# Changing an antibody Fv against an HTH hxlR-type domain-containing protein

Our target was an HTH hxlR-type domain-containing protein: MSEALKVSETVDNFSLCPKFSRTFSVLGQKWNGLIIEVLLNEGSQRFKDLAHNVPKCSDRVLVERLKNLEAEGIVNRLTHPNSSLIEYQLTQKGEALRPVMDAVHEFADCWYTAEK

We started from this Fv, its heavy chain (HC) and light chain (LC) each numbered sequentially: VH: EVQLVESGGGLVQPGGSLRLSCAASGFTFDDDDTNWVRQAPGKGLEWVGEILDFGLDDTTHYAESVKGRFTISRDDSKNSLYLQMNSLKTEDTAVYYCARLDWEYGLDGSYGYFRGPWGQGTTVTVSS VL: DIVMTQTPLSLSVTPGQPASISCKSSQSLDESEDYTFLNWVLQKPGQSPQRLIYEASNRDSGVPDRFSGSGSGTDFTLKISRVEAEDVGVYYCMQILDEVTFGQGTKLEIK

The predicted pose of the binder on its target:
């Protein structure tokens, strides 16, 4: 069997940037971009608010995405003294994704029509 | 009607291998979280593992008792999930279920959408 | 792992009488005041488990109103106001905050 994939491997001139790849390993996971978008537009959110604003994402998946976004330093899970209130909000790193999400919206507005 | 059907159970010797299947009908697996849960004879339910992520990479987690021996995978062309069980022990003897264990909001904003039952189970017996 | 502890493990009830099952978790399952990662399932004899209660207190579709769930933090209760013959089976609490764990189960029988 010919090694067509080995020919692909010899394309050393291009090497995908590790920092770019890491960014897309986060943004490319289903739901992460939508969670970030909700937090950019709505500010701090309780879990139930996020679950409502990201429909079709099951509660188990949503909690794992939030844990992963927190571990990546994009989201904070905020507890409050003398309160049972727990909210999720973007960190400074998470807020820095605003221009990225703006560009995603511009692409979407250009290439897709509103669904009915 | 939404259904999950497990298959592939049987008798196997300790140290052997077996692959269980979970076939979905009435929906597709492509955006769902699914769990494997087992029940040893006369015992309670024990979570085995989950597959959460149908995006770029699958995210799987396993109970400590099966970690390294069991692997969850999917085949979208057959709308099926698999549980590959290796290095089987007598303690793995159980009825194995695939199940959807949580709730979500629907596109219309309703909450409590029920996305499917547990399957009927398939029996694995590990004995010499 | 989040440990889920049920009491009692077995319960024998005269038809028409109430039943109460306790479930305790090793850590809080609350996510603010408005969400709790605690569910209940029922396994009737010879059947696979079925969904019963979500978010500690909400009945799944088709569940009779004689079933009620309550609790928060680490302490949860499932109550059946008037036990009927069809209620026999094993009741499990479970959590979805992390990798799923179940309580040991409570077997409900009719006297």

Every structure and every shift in binding was computed, not measured.

## HC Tyr105 to Arg

What HC Tyr105 to Arg did to predicted binding was essentially nothing, so the starting design remained our best so far, the incumbent. Tyrosine had rested against target Ala51 and His52. Arginine kept Ala51 and a backbone hydrogen bond to target Lys56, but put positive charge near target Lys48. Backbone bonds need no particular side chain, which may explain the tolerance.

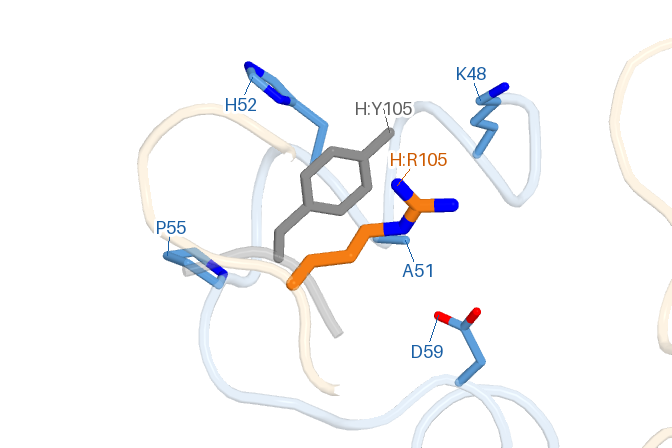
HC Tyr105 to Arg near target Lys48, Ala51 and His52, with the old side chain gray, the new orange and target residues blue. Only one of the repeated predictions is pictured each time, with dashes for its possible hydrogen bonds; the discussion ignores those that don't recur across predictions.

## HC Glu104 to Ser; LC Glu31 to Met, Asp34 to Tyr, Tyr35 to Trp

With these changes in place, the target was predicted to be engaged far worse than by the incumbent. LC Glu31 and Asp34 had formed salt bridges with target Arg77 and Arg46, and LC Tyr35 had hydrogen-bonded to target Asp59. The mutant could not be placed reliably, but removing acids that faced arginines was a plausible cost.

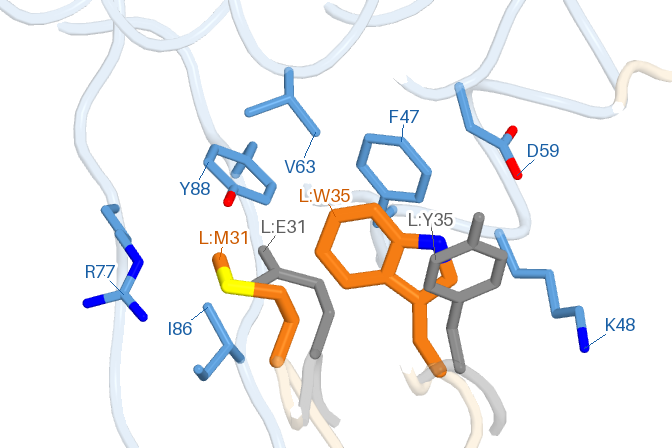
LC Glu31 to Met and Tyr35 to Trp, with target Phe47, Asp59, Arg77 and Tyr88.

## HC Asp102 to Glu

For HC Asp102 to Glu, the modelled interface bound worse. Aspartate had hydrogen-bonded to target Ser58 and the Arg60 backbone. Glutamate still lay against Arg60 but made neither bond. Notice that the charge was unchanged: one extra methylene probably carried the carboxylate out of position.

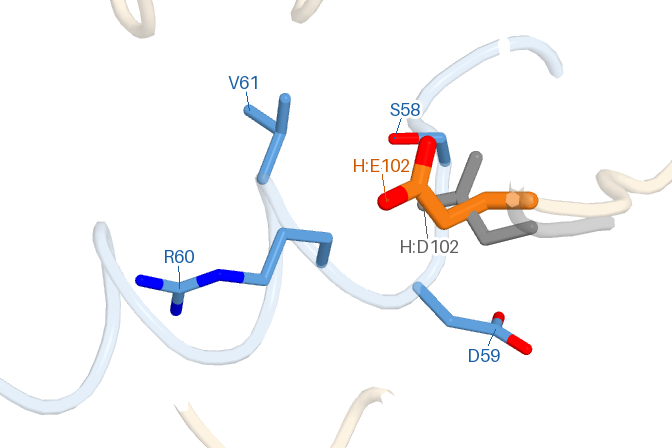
HC Asp102 to Glu beside target Ser58 through Val61.

## HC Asp33 to Glu, Leu107 to Ile; LC Tyr35 to Glu, Glu99 to Asp

This mutant reduced predicted binding and gave no trustworthy structure. In the incumbent, HC Asp33 hydrogen-bonded to target Ser58, HC Leu107 touched target Pro55 and Lys56, and LC Tyr35 lay against target Phe47 and Asp59. Trading that ring for an acid beside Asp59 may have hurt, though no change was isolated.

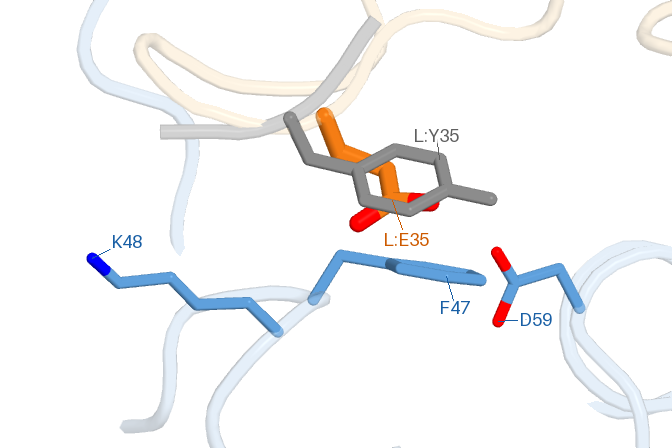
LC Tyr35 to Glu, with target Phe47, Lys48 and Asp59.

## HC Glu50 to Tyr, Tyr105 to Glu; LC Asp30 to Ile

With this trio, computed engagement was far worse than the incumbent's, and the pose was uncertain. The changes removed both the HC Glu50 charge that had paired with target Arg60 and the HC Tyr105 ring. Since position 105 had tolerated arginine, we might suspect the salt bridge, but glutamate at 105 could have behaved differently.

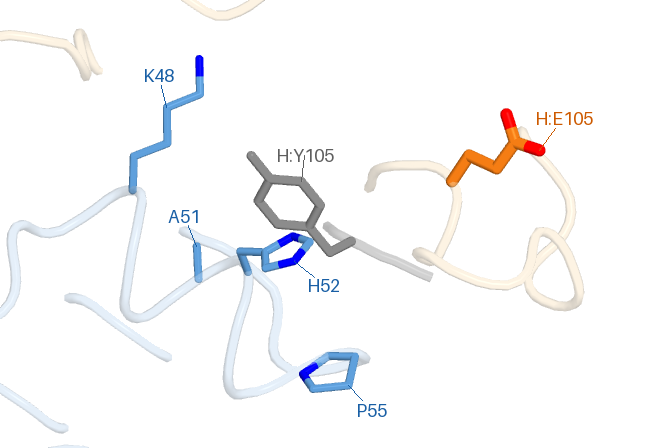
HC Tyr105 to Glu, laid onto the earlier design's pose, with target Lys48, Ala51, His52 and Pro55.

## HC Asp53 to Ser, Trp103 to Lys, Leu107 to Val, Arg115 to Tyr

Here the interface was predicted to bind worse. HC Asp53 had formed a salt bridge with target Arg65, and HC Trp103 a backbone bond with target Asp59. Losing an acid and adding a lysine may have suited this largely basic surface poorly, though no dependable pose showed it.

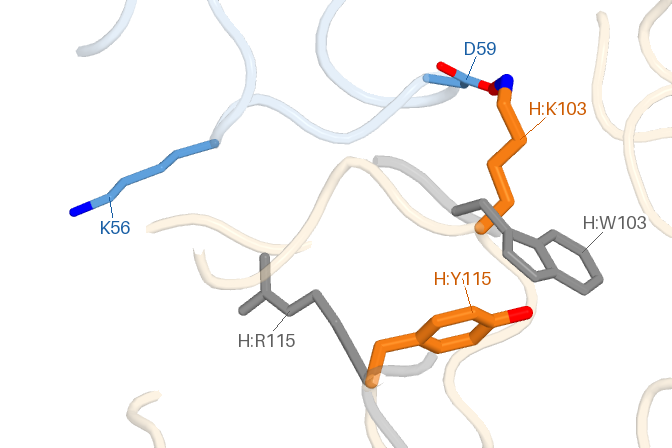
HC Trp103 to Lys and Arg115 to Tyr, with target Lys56 and Asp59.

## HC Asp53 to Tyr, Glu104 to Asn; LC Glu33 to Asp

Together these did essentially nothing to predicted binding, and the incumbent stayed. HC Tyr53 gave up the bridge to target Arg65, and LC Leu97 and Asp98 lost backbone bonds. In return, HC Asn104 and LC Ser32 gained hydrogen bonds to the target backbone at Lys56 and Ile86, while LC Asp33 only grazed target Arg46 and Ser84. Gains and losses may have cancelled.

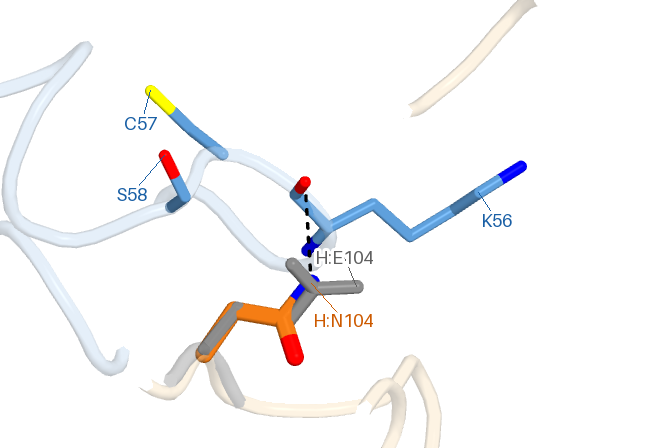
HC Glu104 to Asn beside target Lys56, Cys57 and Ser58.

## HC Leu56 to Ala, Gly109 to Gln; LC Phe37 to Trp, Asp98 to Tyr

With these in place, modelled engagement fell below the incumbent's. HC Leu56 had touched target Gly28, LC Phe37 had nestled against target Phe47 and Val63, and LC Asp98 had paired with target Lys67. The new pose was unresolved, so crowding by tryptophan and a lost charge pair remained only guesses.

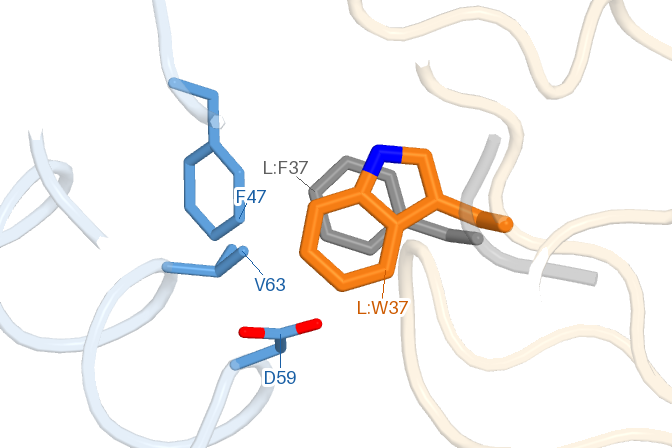
LC Phe37 to Trp, with target Phe47, Asp59 and Val63.

## HC Thr34 to Met, Ser110 to Glu, Arg115 to Phe

This mutant was computed to bind far worse, with no reliable pose. None of the original residues had steadily touched the target, so the contacts did not explain the drop.

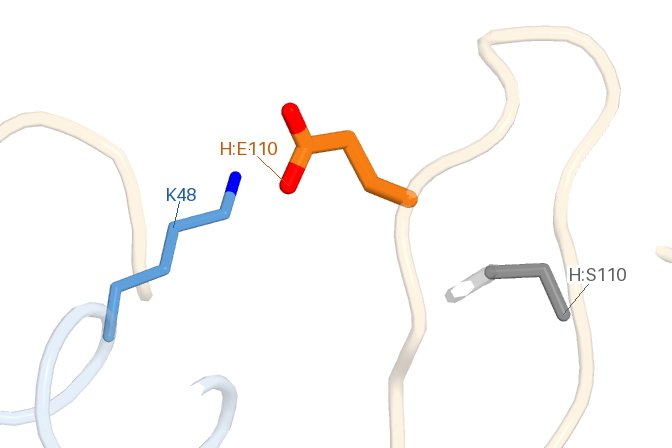
HC Ser110 to Glu, laid onto the earlier design's pose, with target Lys48.

## LC Glu33 to Asp

What LC Glu33 to Asp did on its own was improve predicted binding, and it became the incumbent. Glutamate had merely brushed target Ser84. Aspartate formed a salt bridge with target Arg46, and neighbouring LC Ser32 gained a hydrogen bond to the target's Ile86 backbone. The shorter acid apparently fitted this loop better, a benefit its earlier companions may have masked.

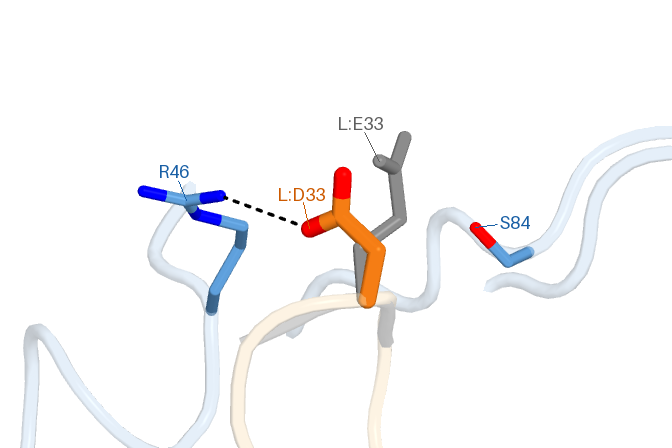
LC Glu33 to Asp, with target Arg46 and Ser84.

## HC Asp30 to Ser, Tyr113 to Asp; LC Ile96 to Tyr

With these added, the target was predicted to be engaged better, and all three were carried forward. LC Ile96 had only skimmed target Asp59, Arg60 and Val63; tyrosine settled against Arg60, while LC Phe37 gained contact with target Asp59. Neither new HC residue made steady contact. Aromatic rings pair well with arginine, so tyrosine was a plausible contributor, though never tested alone.

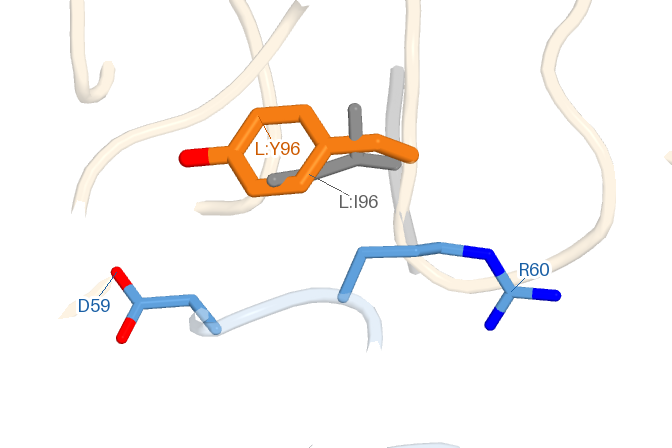
LC Ile96 to Tyr, with target Asp59 and Arg60.

## HC Leu56 to Ile

For HC Leu56 to Ile, the modelled interface bound about the same, and the incumbent stood. In this background neither side chain steadily touched the target, which probably made the swap harmless. A new bond from the HC Ser30 backbone to target Lys30 brought no evident benefit.

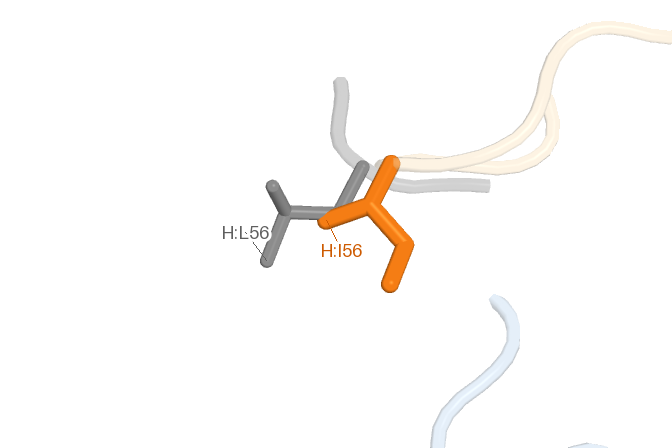
HC Leu56 to Ile, with no target residue close enough to draw.

## HC Asp53 to Asn, Asp102 to Glu, Tyr105 to Thr; LC Glu31 to Asp

These changes reduced predicted binding relative to the incumbent. HC Asn53 lost the links to target Trp31 and Arg65, HC Glu102 again forfeited aspartate's hydrogen bonds, and HC Thr105 made no lasting contact. LC Asp31 kept target Phe47 and Tyr88 but no longer bridged to Arg77. The HC Glu102 change had hurt alone, so it probably contributed here.

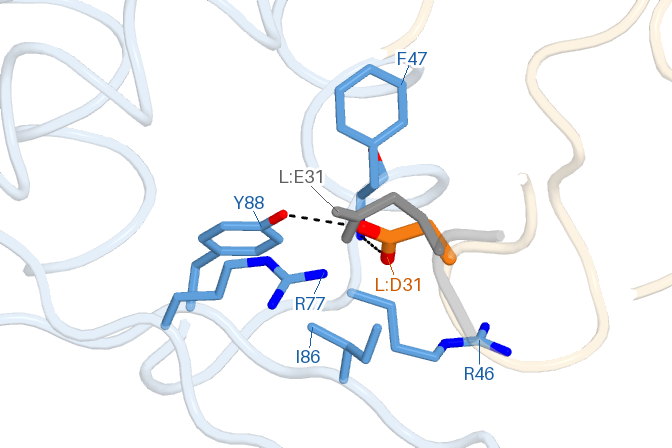
LC Glu31 to Asp, with target Phe47, Arg77, Ile86 and Tyr88.

## HC Asp33 to Pro, Trp103 to Ser, Arg115 to Ser; LC Glu99 to Pro

With these in place, computed engagement was better, giving us a new incumbent. HC Pro33 kept contact with target Val61 but dropped the Ser58 hydrogen bond. HC Ser103 touched target Lys56 instead of bonding to the Asp59 backbone, and HC Ser115 made no steady contact. Where LC Glu99 had scarcely reached target Arg60, proline's backbone hydrogen-bonded to it. The prolines may have stiffened their loops helpfully, but the gain belonged to the set.

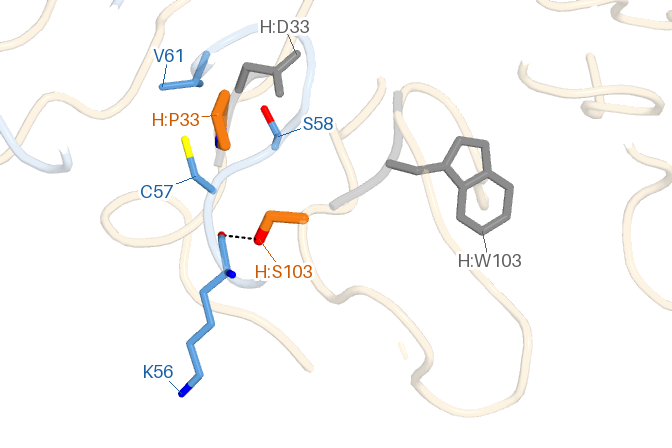
HC Trp103 to Ser and Asp33 to Pro, the old binder laid onto the new pose, with target Lys56, Ser58 and Val61.

## The design we ended with

That mutant was the best overall, predicted to bind far better than the start, with a confidently modelled interface: VH: EVQLVESGGGLVQPGGSLRLSCAASGFTFSDDPTNWVRQAPGKGLEWVGEILDFGLDDTTHYAESVKGRFTISRDDSKNSLYLQMNSLKTEDTAVYYCARLDSEYGLDGSYGDFSGPWGQGTTVTVSS VL: DIVMTQTPLSLSVTPGQPASISCKSSQSLDESDDYTFLNWVLQKPGQSPQRLIYEASNRDSGVPDRFSGSGSGTDFTLKISRVEAEDVGVYYCMQYLDPVTFGQGTKLEIK

It carried HC Ser30, Pro33, Ser103, Asp113 and Ser115, with LC Asp33, Tyr96 and Pro99.

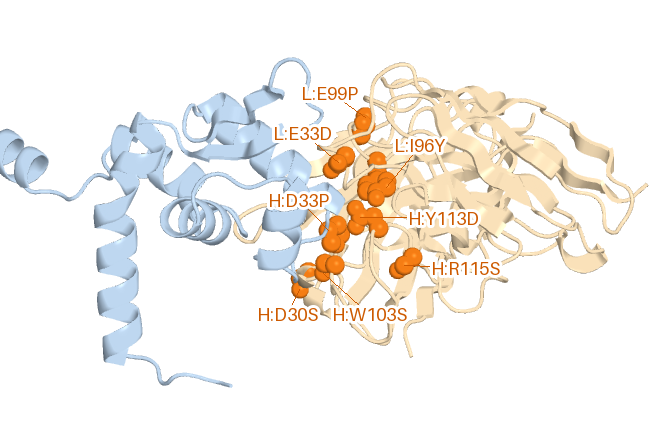
The final complex, target pale blue and binder pale orange, with side chains that differ from the start as orange spheres.

So what did this target want? The predictions favored acids facing its basic residues: HC Asp31 at target Lys30, HC Glu50 at Arg60, and LC Glu31, Asp34, Glu55 and Asp98 at Arg77, Arg46, Lys48 and Lys67, respectively. They also favored aromatic rings, with LC Tyr35 and Phe37 against target Phe47 and LC Tyr96 against target Arg60. That arginine became a hub, also met by HC Leu101 and Asp113 and the backbones of LC Leu97 and Pro99.

Length mattered too. Aspartate beat glutamate at LC 33 and HC 102 in single changes, although neither featured among the final model's main contacts. The predictions argued against lengthening those acids and, less certainly because the changes came in groups, against stripping the acids that faced target Arg46, Arg60 and Arg77 or replacing the rings around target Phe47.